A phenylalanine set in an acid-rich helix is the most distinctive residue of this site on the target, a DUF6957 domain-containing protein from Pseudomonadaceae. The binder is a nanobody. All structures and effects on binding here are computational predictions, not measurements.

Target sequence: MDELNKLGELLYGPGEAMQGTEMSVEDAIEFVQERYPSRPFCLVRDWIWIDLELPDRLIQEVQNDQQQPVLLYAHNVVHDYAERFPAPGSYVRTTLLVSFSEGFIFQTRNTVYVLLGTGKRKRAKPEVLRGLF

Starting nanobody: QVQLVESGGALVQPGGSLRLSCAASGFTKRRNFMRWYRQAPGKEREWVAGMYSKRGTTSYEDSVKGRFTISRDDARNTVYLQMNSLKPEDTAVYYCNVIERKEYWGQGTQVTVSS

Predicted structure:
Amino acid sequence: MDELNKLGELLYGPGEAMQGTEMSVEDAIEFVQERYPSRPFCLVRDWIWIDLELPDRLIQEVQNDQQQPVLLYAHNVVHDYAERFPAPGSYVRTTLLVSFSEGFIFQTRNTVYVLLGTGKRKRAKPEVLRGLF
Amino acid sequence: QVQLVESGGALVQPGGSLRLSCAASGFTKRRNFMRWYRQAPGKEREWVAGMYSKRGTTSYEDSVKGRFTISRDDARNTVYLQMNSLKPEDTAVYYCNVIERKEYWGQGTQVTVSS
Repeated sequence: MDELNKLGELLYGPGEAMQGTEMSVEDAIEFVQERYPSRPFCLVRDWIWIDLELPDRLIQEVQNDQQQPVLLYAHNVVHDYAERFPAPGSYVRTTLLVSFSEGFIFQTRNTVYVLLGTGKRKRAKPEVLRGLF
Repeated sequence: QVQLVESGGALVQPGGSLRLSCAASGFTKRRNFMRWYRQAPGKEREWVAGMYSKRGTTSYEDSVKGRFTISRDDARNTVYLQMNSLKPEDTAVYYCNVIERKEYWGQGTQVTVSS
């Protein structure tokens, strides 16, 4: 059982559909700027919500730190307000989820991610994701 | 001075319908990001539905999708929540929320779904 094959299935294989927002890029930028005026933000398409498979003890530790055992991977960064990615079309793998709201706002400690369009929801062990670093 | 006033909350039987209204005044802009939240007894306030563009892009919490519809009358600066196929678990105080650089909240209107 090859970790590279598991990563390939995670990133490119089938998964449960999950709906983000159908806002245009322009409306999404305006919304985030009005709602989170001082926060760096990033608009993404072709995203994957990844529920991390952790022992209950580690889940508790994550939640005690005001986070959830969830990461996001997106194949397509459409807009990056903080200009931390070299160009549109770059991929991203986030840090742990702090807050998910309104069905499309995925917040980490440092960044607000807007989930555009339809993505996927999957489960993975942390070991599978190590190849992304 | 910004004000949001909800109305239309009532006691209704399961399977029934209600239409909530939220009249907004005191805003300098006519376009708003307008949302509905609810708070059941002993629970945290939760997002229900929102309108996220002047073109009418909407989003709904999963448990209300297909049953609730958010809409807006720009001429009256009023947002509505049409609630169909109501269930006992929809019982809550419903709040209107508007974003214009910060969040503004109404006082809430009580919806009770009971036999």

Numbering runs sequentially along each chain, not by an antibody scheme, and all mutations are in the binder. At the start, that phenylalanine, target F31, lies against binder F33, Y52 and I99.

## Candidate 1

What does I99L do in CDR3?

It is predicted to be very helpful, and is carried forward. Like isoleucine, leucine rests against target F31, E34 and R35, but it branches farther from the backbone and may fit them better. Elsewhere, binder Y37 gains a hydrogen bond to target E102, binder E103 settles against target R35, and binder S53 eases off target D27.

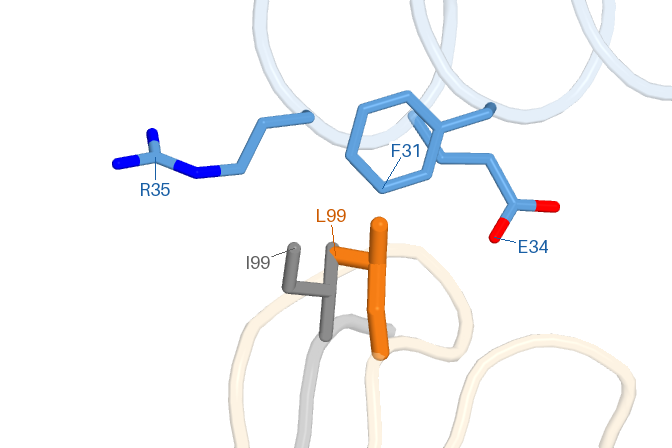
I99L beside target F31, E34 and R35, with the old side chain gray, the new one orange and target residues blue. These views use one predicted model apiece and draw its polar contacts as dashes; a bond that most other predictions lack is treated as absent in the text.

## Candidate 2

How do F33K in CDR1 and R101Y in CDR3 compare with the best design so far?

The pair is predicted to be very harmful. F33 lay against target E30 and F31, and R101 made a backbone hydrogen bond with target E34. The variant cannot be placed reliably. Trading an aromatic ring for a charge may spoil the packing, but neither mutation is isolated.

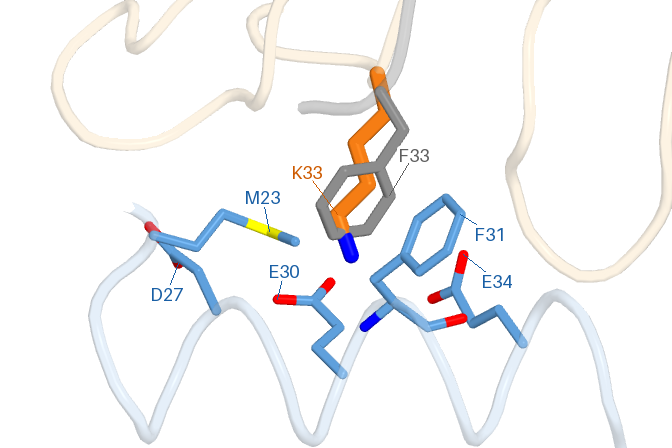
F33K, laid onto the earlier pose, near target E30, F31 and E34.

## Candidate 3

What follows from F33V, Y52R and E100V, one in each CDR?

The prediction is very harmful, with no dependable binding position. F33 and Y52 both met target F31, and Y52 also covered target M23 and F104, while E100 only grazed target E34. Losing both rings is a plausible cause.

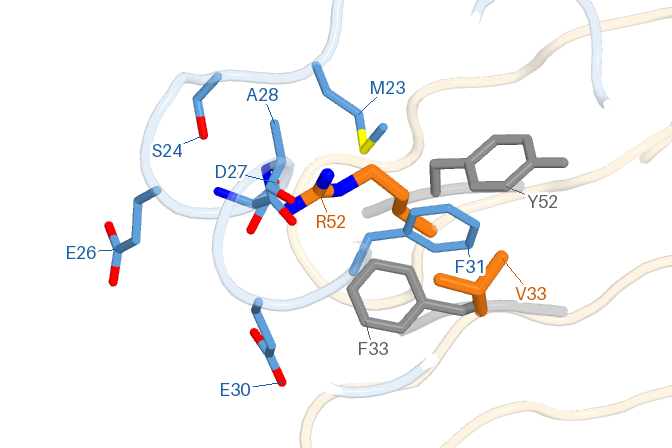
Y52R and F33V, overlaid on the earlier pose, near target M23, D27, E30 and F31.

## Candidate 4

What if Y52H in CDR2 comes with L99F in CDR3?

Together they are predicted to be very harmful. Both original residues pressed on target F31, and the new contacts are uncertain. Histidine is smaller and more polar than tyrosine, and phenylalanine is bulkier than leucine, so either could upset the fit.

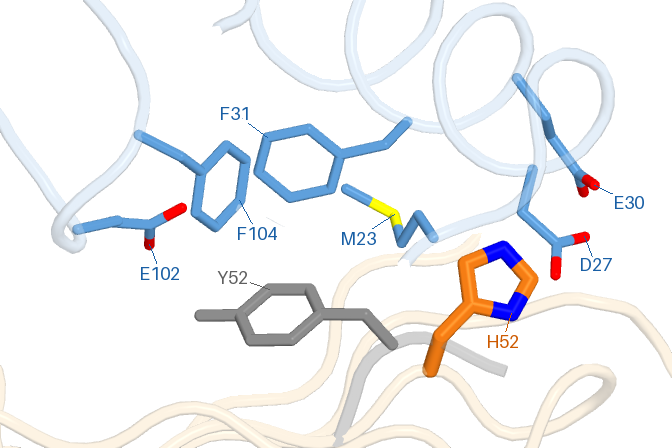
Y52H, placed on the earlier pose, by target M23, F31, E102 and F104.

## Candidate 5

How does the design respond to N32K in CDR1 and T57A in CDR2?

This pair is predicted to be helpful, and both mutations join I99L. N32 had no consistent partner, whereas K32 forms salt bridges with target D27 and E30 and lies along E30. A57 keeps threonine's contacts with target E22 and M23.

Around target E102, binder Y52 adds packing and binder S59 bonds to its backbone, while the Y37 bond disappears. Binder E103 loosens from target R35. Placing a positive charge by the acidic helix may explain the gain, though T57A could contribute.

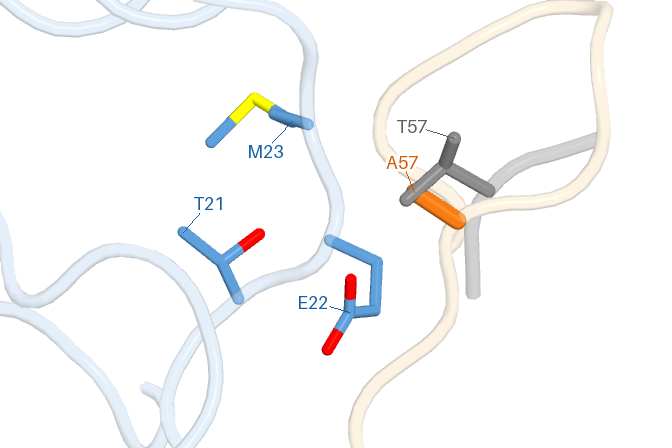
T57A beside target T21, E22 and M23.

## Candidate 6

What is the effect of K54R and R55N, neighbours in CDR2?

They are predicted to be very harmful, leaving the nanobody without a clear placement. Neither K54 nor R55 touched the target consistently, so the contacts do not explain this.

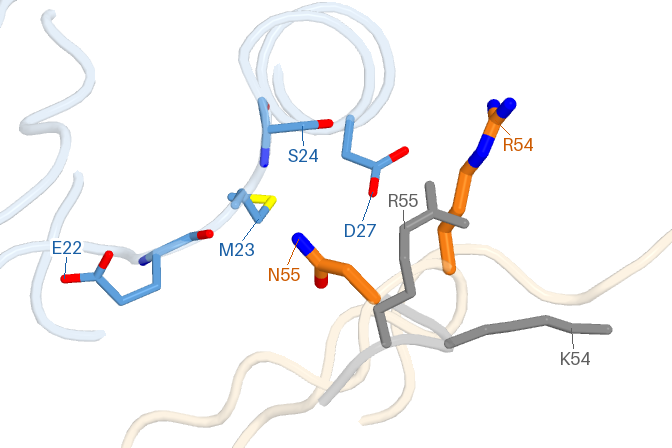
K54R and R55N, laid onto the earlier pose, near target E22, M23, S24 and D27.

## Candidate 7

And if K54R is paired with E100R in CDR3?

This combination is predicted to be harmless, but brings no gain and is not kept. R54, like the lysine, finds no lasting partner. Position 100 only brushes target E34 with either charge, which may be why the reversal is tolerated.

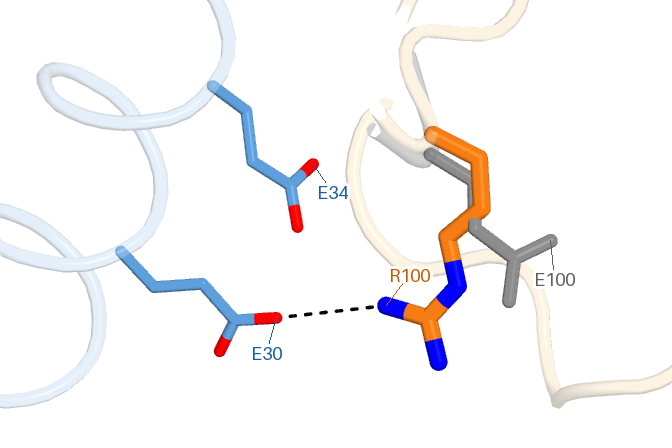
E100R near target E30 and E34.

## Candidate 8

What happens when K54R, R55N and E100R come together?

The trio is predicted to be very harmful, and yields no trustworthy complex. It differs from candidate 7 only by R55N, which singles out that mutation in this setting. R55 had no stable contact to lose, though its charge may favor the acidic surface from a distance.

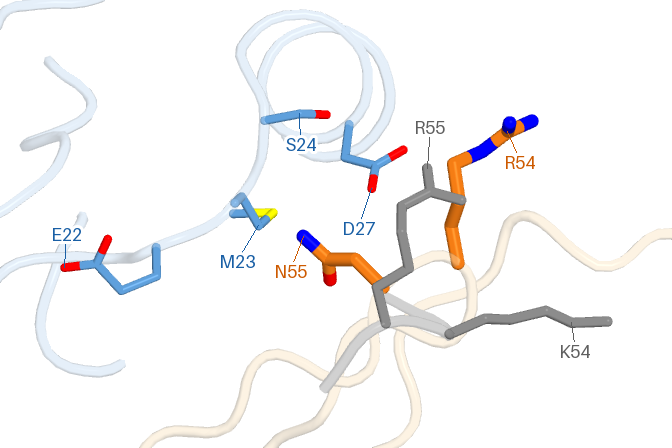
R55N and K54R, overlaid on the earlier pose, by target E22, M23, S24 and D27.

## Candidate 9

How do S53Y and R55T in CDR2 fare alongside R101N?

They are predicted to be very harmful. S53 skimmed target D27 and R101 had its backbone bond with target E34, but the new arrangement is unresolved. Losing R55 again is one suspect, and crowding by tyrosine is another.

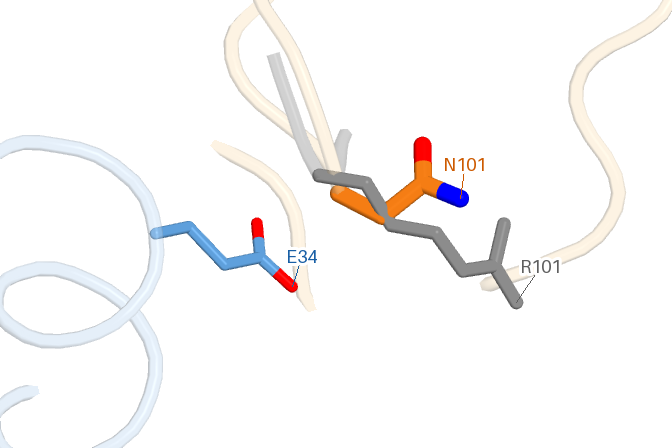
R101N, placed on the earlier pose, beside target E34.

## Candidate 10

What comes of R55D, R101G and E103D?

This set is predicted to be very harmful, with no reliable docking. It shortens binder E103, which lightly touched target R35, removes two arginines and adds an acid. That charge shift probably suits an acidic site poorly, although the blame cannot be divided.

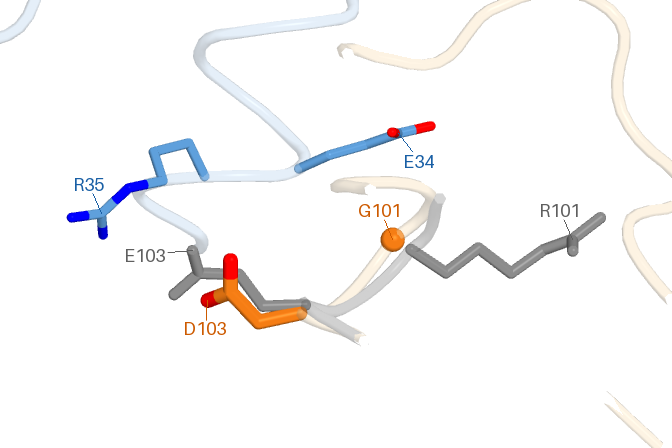
R101G and E103D, laid onto the earlier pose, near target E34 and R35.

## Candidate 11

What does Y52A do by itself?

On its own, it is predicted to be very harmful. The tyrosine contacted target M23, F31, E102 and F104 and hydrogen-bonded to E102. Alanine can neither span that patch nor supply a hydroxyl, which likely explains why no convincing complex emerges.

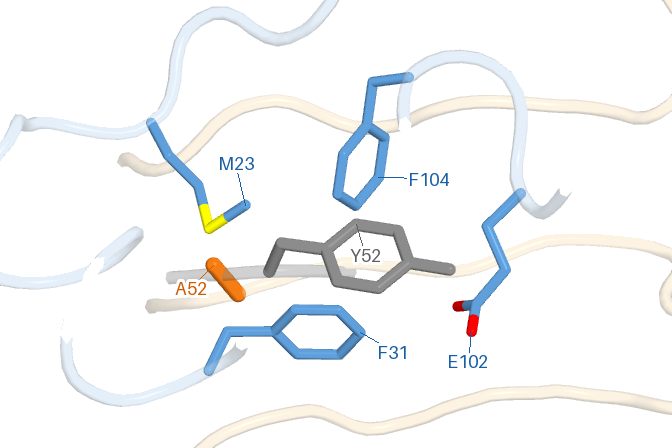
Y52A, overlaid on the earlier pose, among target M23, F31, E102 and F104.

## Candidate 12

Where do R35F in CDR1 and L99R in CDR3 lead?

The predicted effect is very harmful, and the binding geometry becomes uncertain. Binder R35 sat near the like charge of target R35, but also formed a salt bridge with target E102 that phenylalanine cannot make. L99R brings a positive charge to where leucine met target F31, E34 and R35. Either could be responsible.

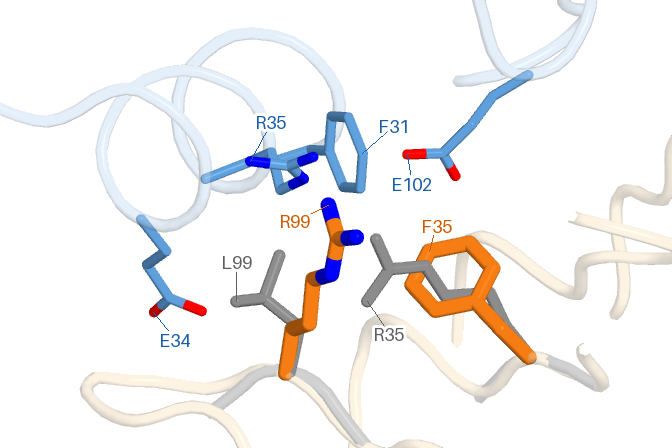
L99R and R35F, placed on the earlier pose, near target F31, E34, R35 and E102.

## Candidate 13

How does R101G behave alone?

It is predicted to be harmless, and the best design so far stays unchanged. Glycine retains the backbone hydrogen bond with target E34, suggesting that the arginine side chain is dispensable. Suspicion in candidate 10 therefore shifts toward R55D, E103D or the combination.

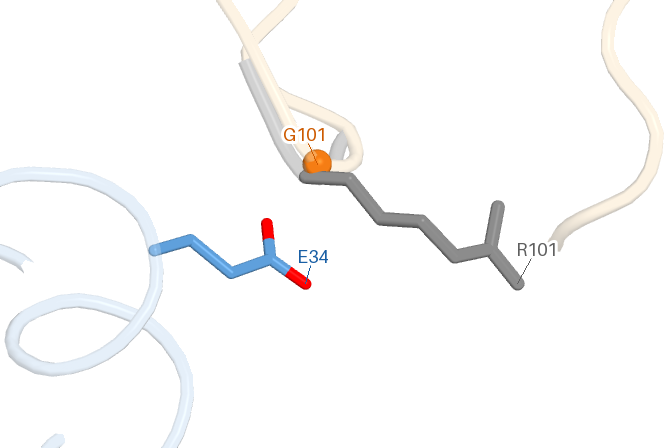
R101G beside target E34.

## Candidate 14

What about F33S, L99F and E103N?

These are predicted to be very harmful. F33 and L99 both lay against target F31, while binder E103 just reached target R35. No new contacts can be trusted. Shrinking one hydrophobic side chain and enlarging another may disrupt the fit, but neither change is tested alone.

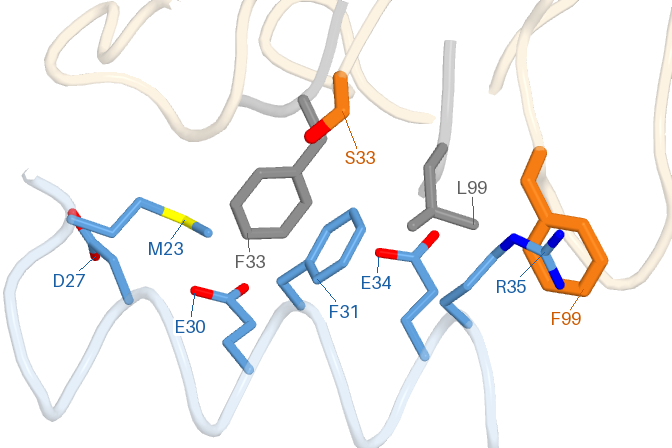
F33S and L99F near target E30, F31, E34 and R35.

## Candidate 15

What do S53G, K54R and G56D do to CDR2?

They are predicted to be helpful, and all are kept. Unlike the unengaged lysine, R54 lies against target D27, makes a backbone hydrogen bond with it, and forms salt bridges with target D27 and E30. G53 grazes target D27, as serine did, and also target M23. Position 56 still has no regular partner.

Binder R55 now bonds to the backbone of target E22 and rests on target S24. Binder K32 loses its bridge to target D27, and binder S59 its packing against target F104. Since K54R brought no gain in candidate 7, its new neighbours may reshape the loop so that both arginines reach the target.

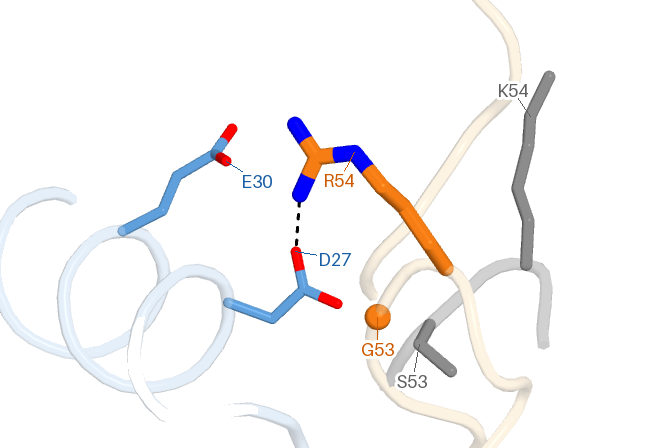
K54R and S53G beside target D27 and E30.

## The overall best

Candidate 15 is the best design, carrying N32K, S53G, K54R, G56D, T57A and I99L. Its interface is modelled with confidence and is predicted to be far better than the starting one.

Final sequence: QVQLVESGGALVQPGGSLRLSCAASGFTKRRKFMRWYRQAPGKEREWVAGMYGRRDATSYEDSVKGRFTISRDDARNTVYLQMNSLKPEDTAVYYCNVLERKEYWGQGTQVTVSS

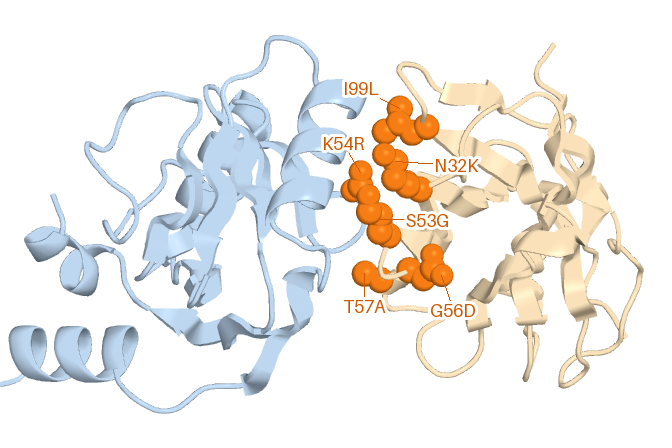
The final complex, with the target pale blue, the binder pale orange and side chains that differ from the start as orange spheres.

## What this target wants

The predictions favor close hydrophobic packing around target F31. The clearest evidence is for tyrosine at binder position 52 and leucine at 99. Keeping binder F33 also looks prudent, though it changes only alongside other mutations.

Around that core, they favor positive side chains facing the target's acids: binder K32 and R54 by target E30 and D27, binder R55 near target E22, and binder R35 at target E102. The best design has small residues at 53 and 57, while position 100 tolerates arginine and 101 tolerates glycine.

The predictions argue against removing the Y52 ring or replacing R55, even when that arginine appears idle. Less certainly, they disfavor small or charged residues at 33 and aromatic or charged ones at 99.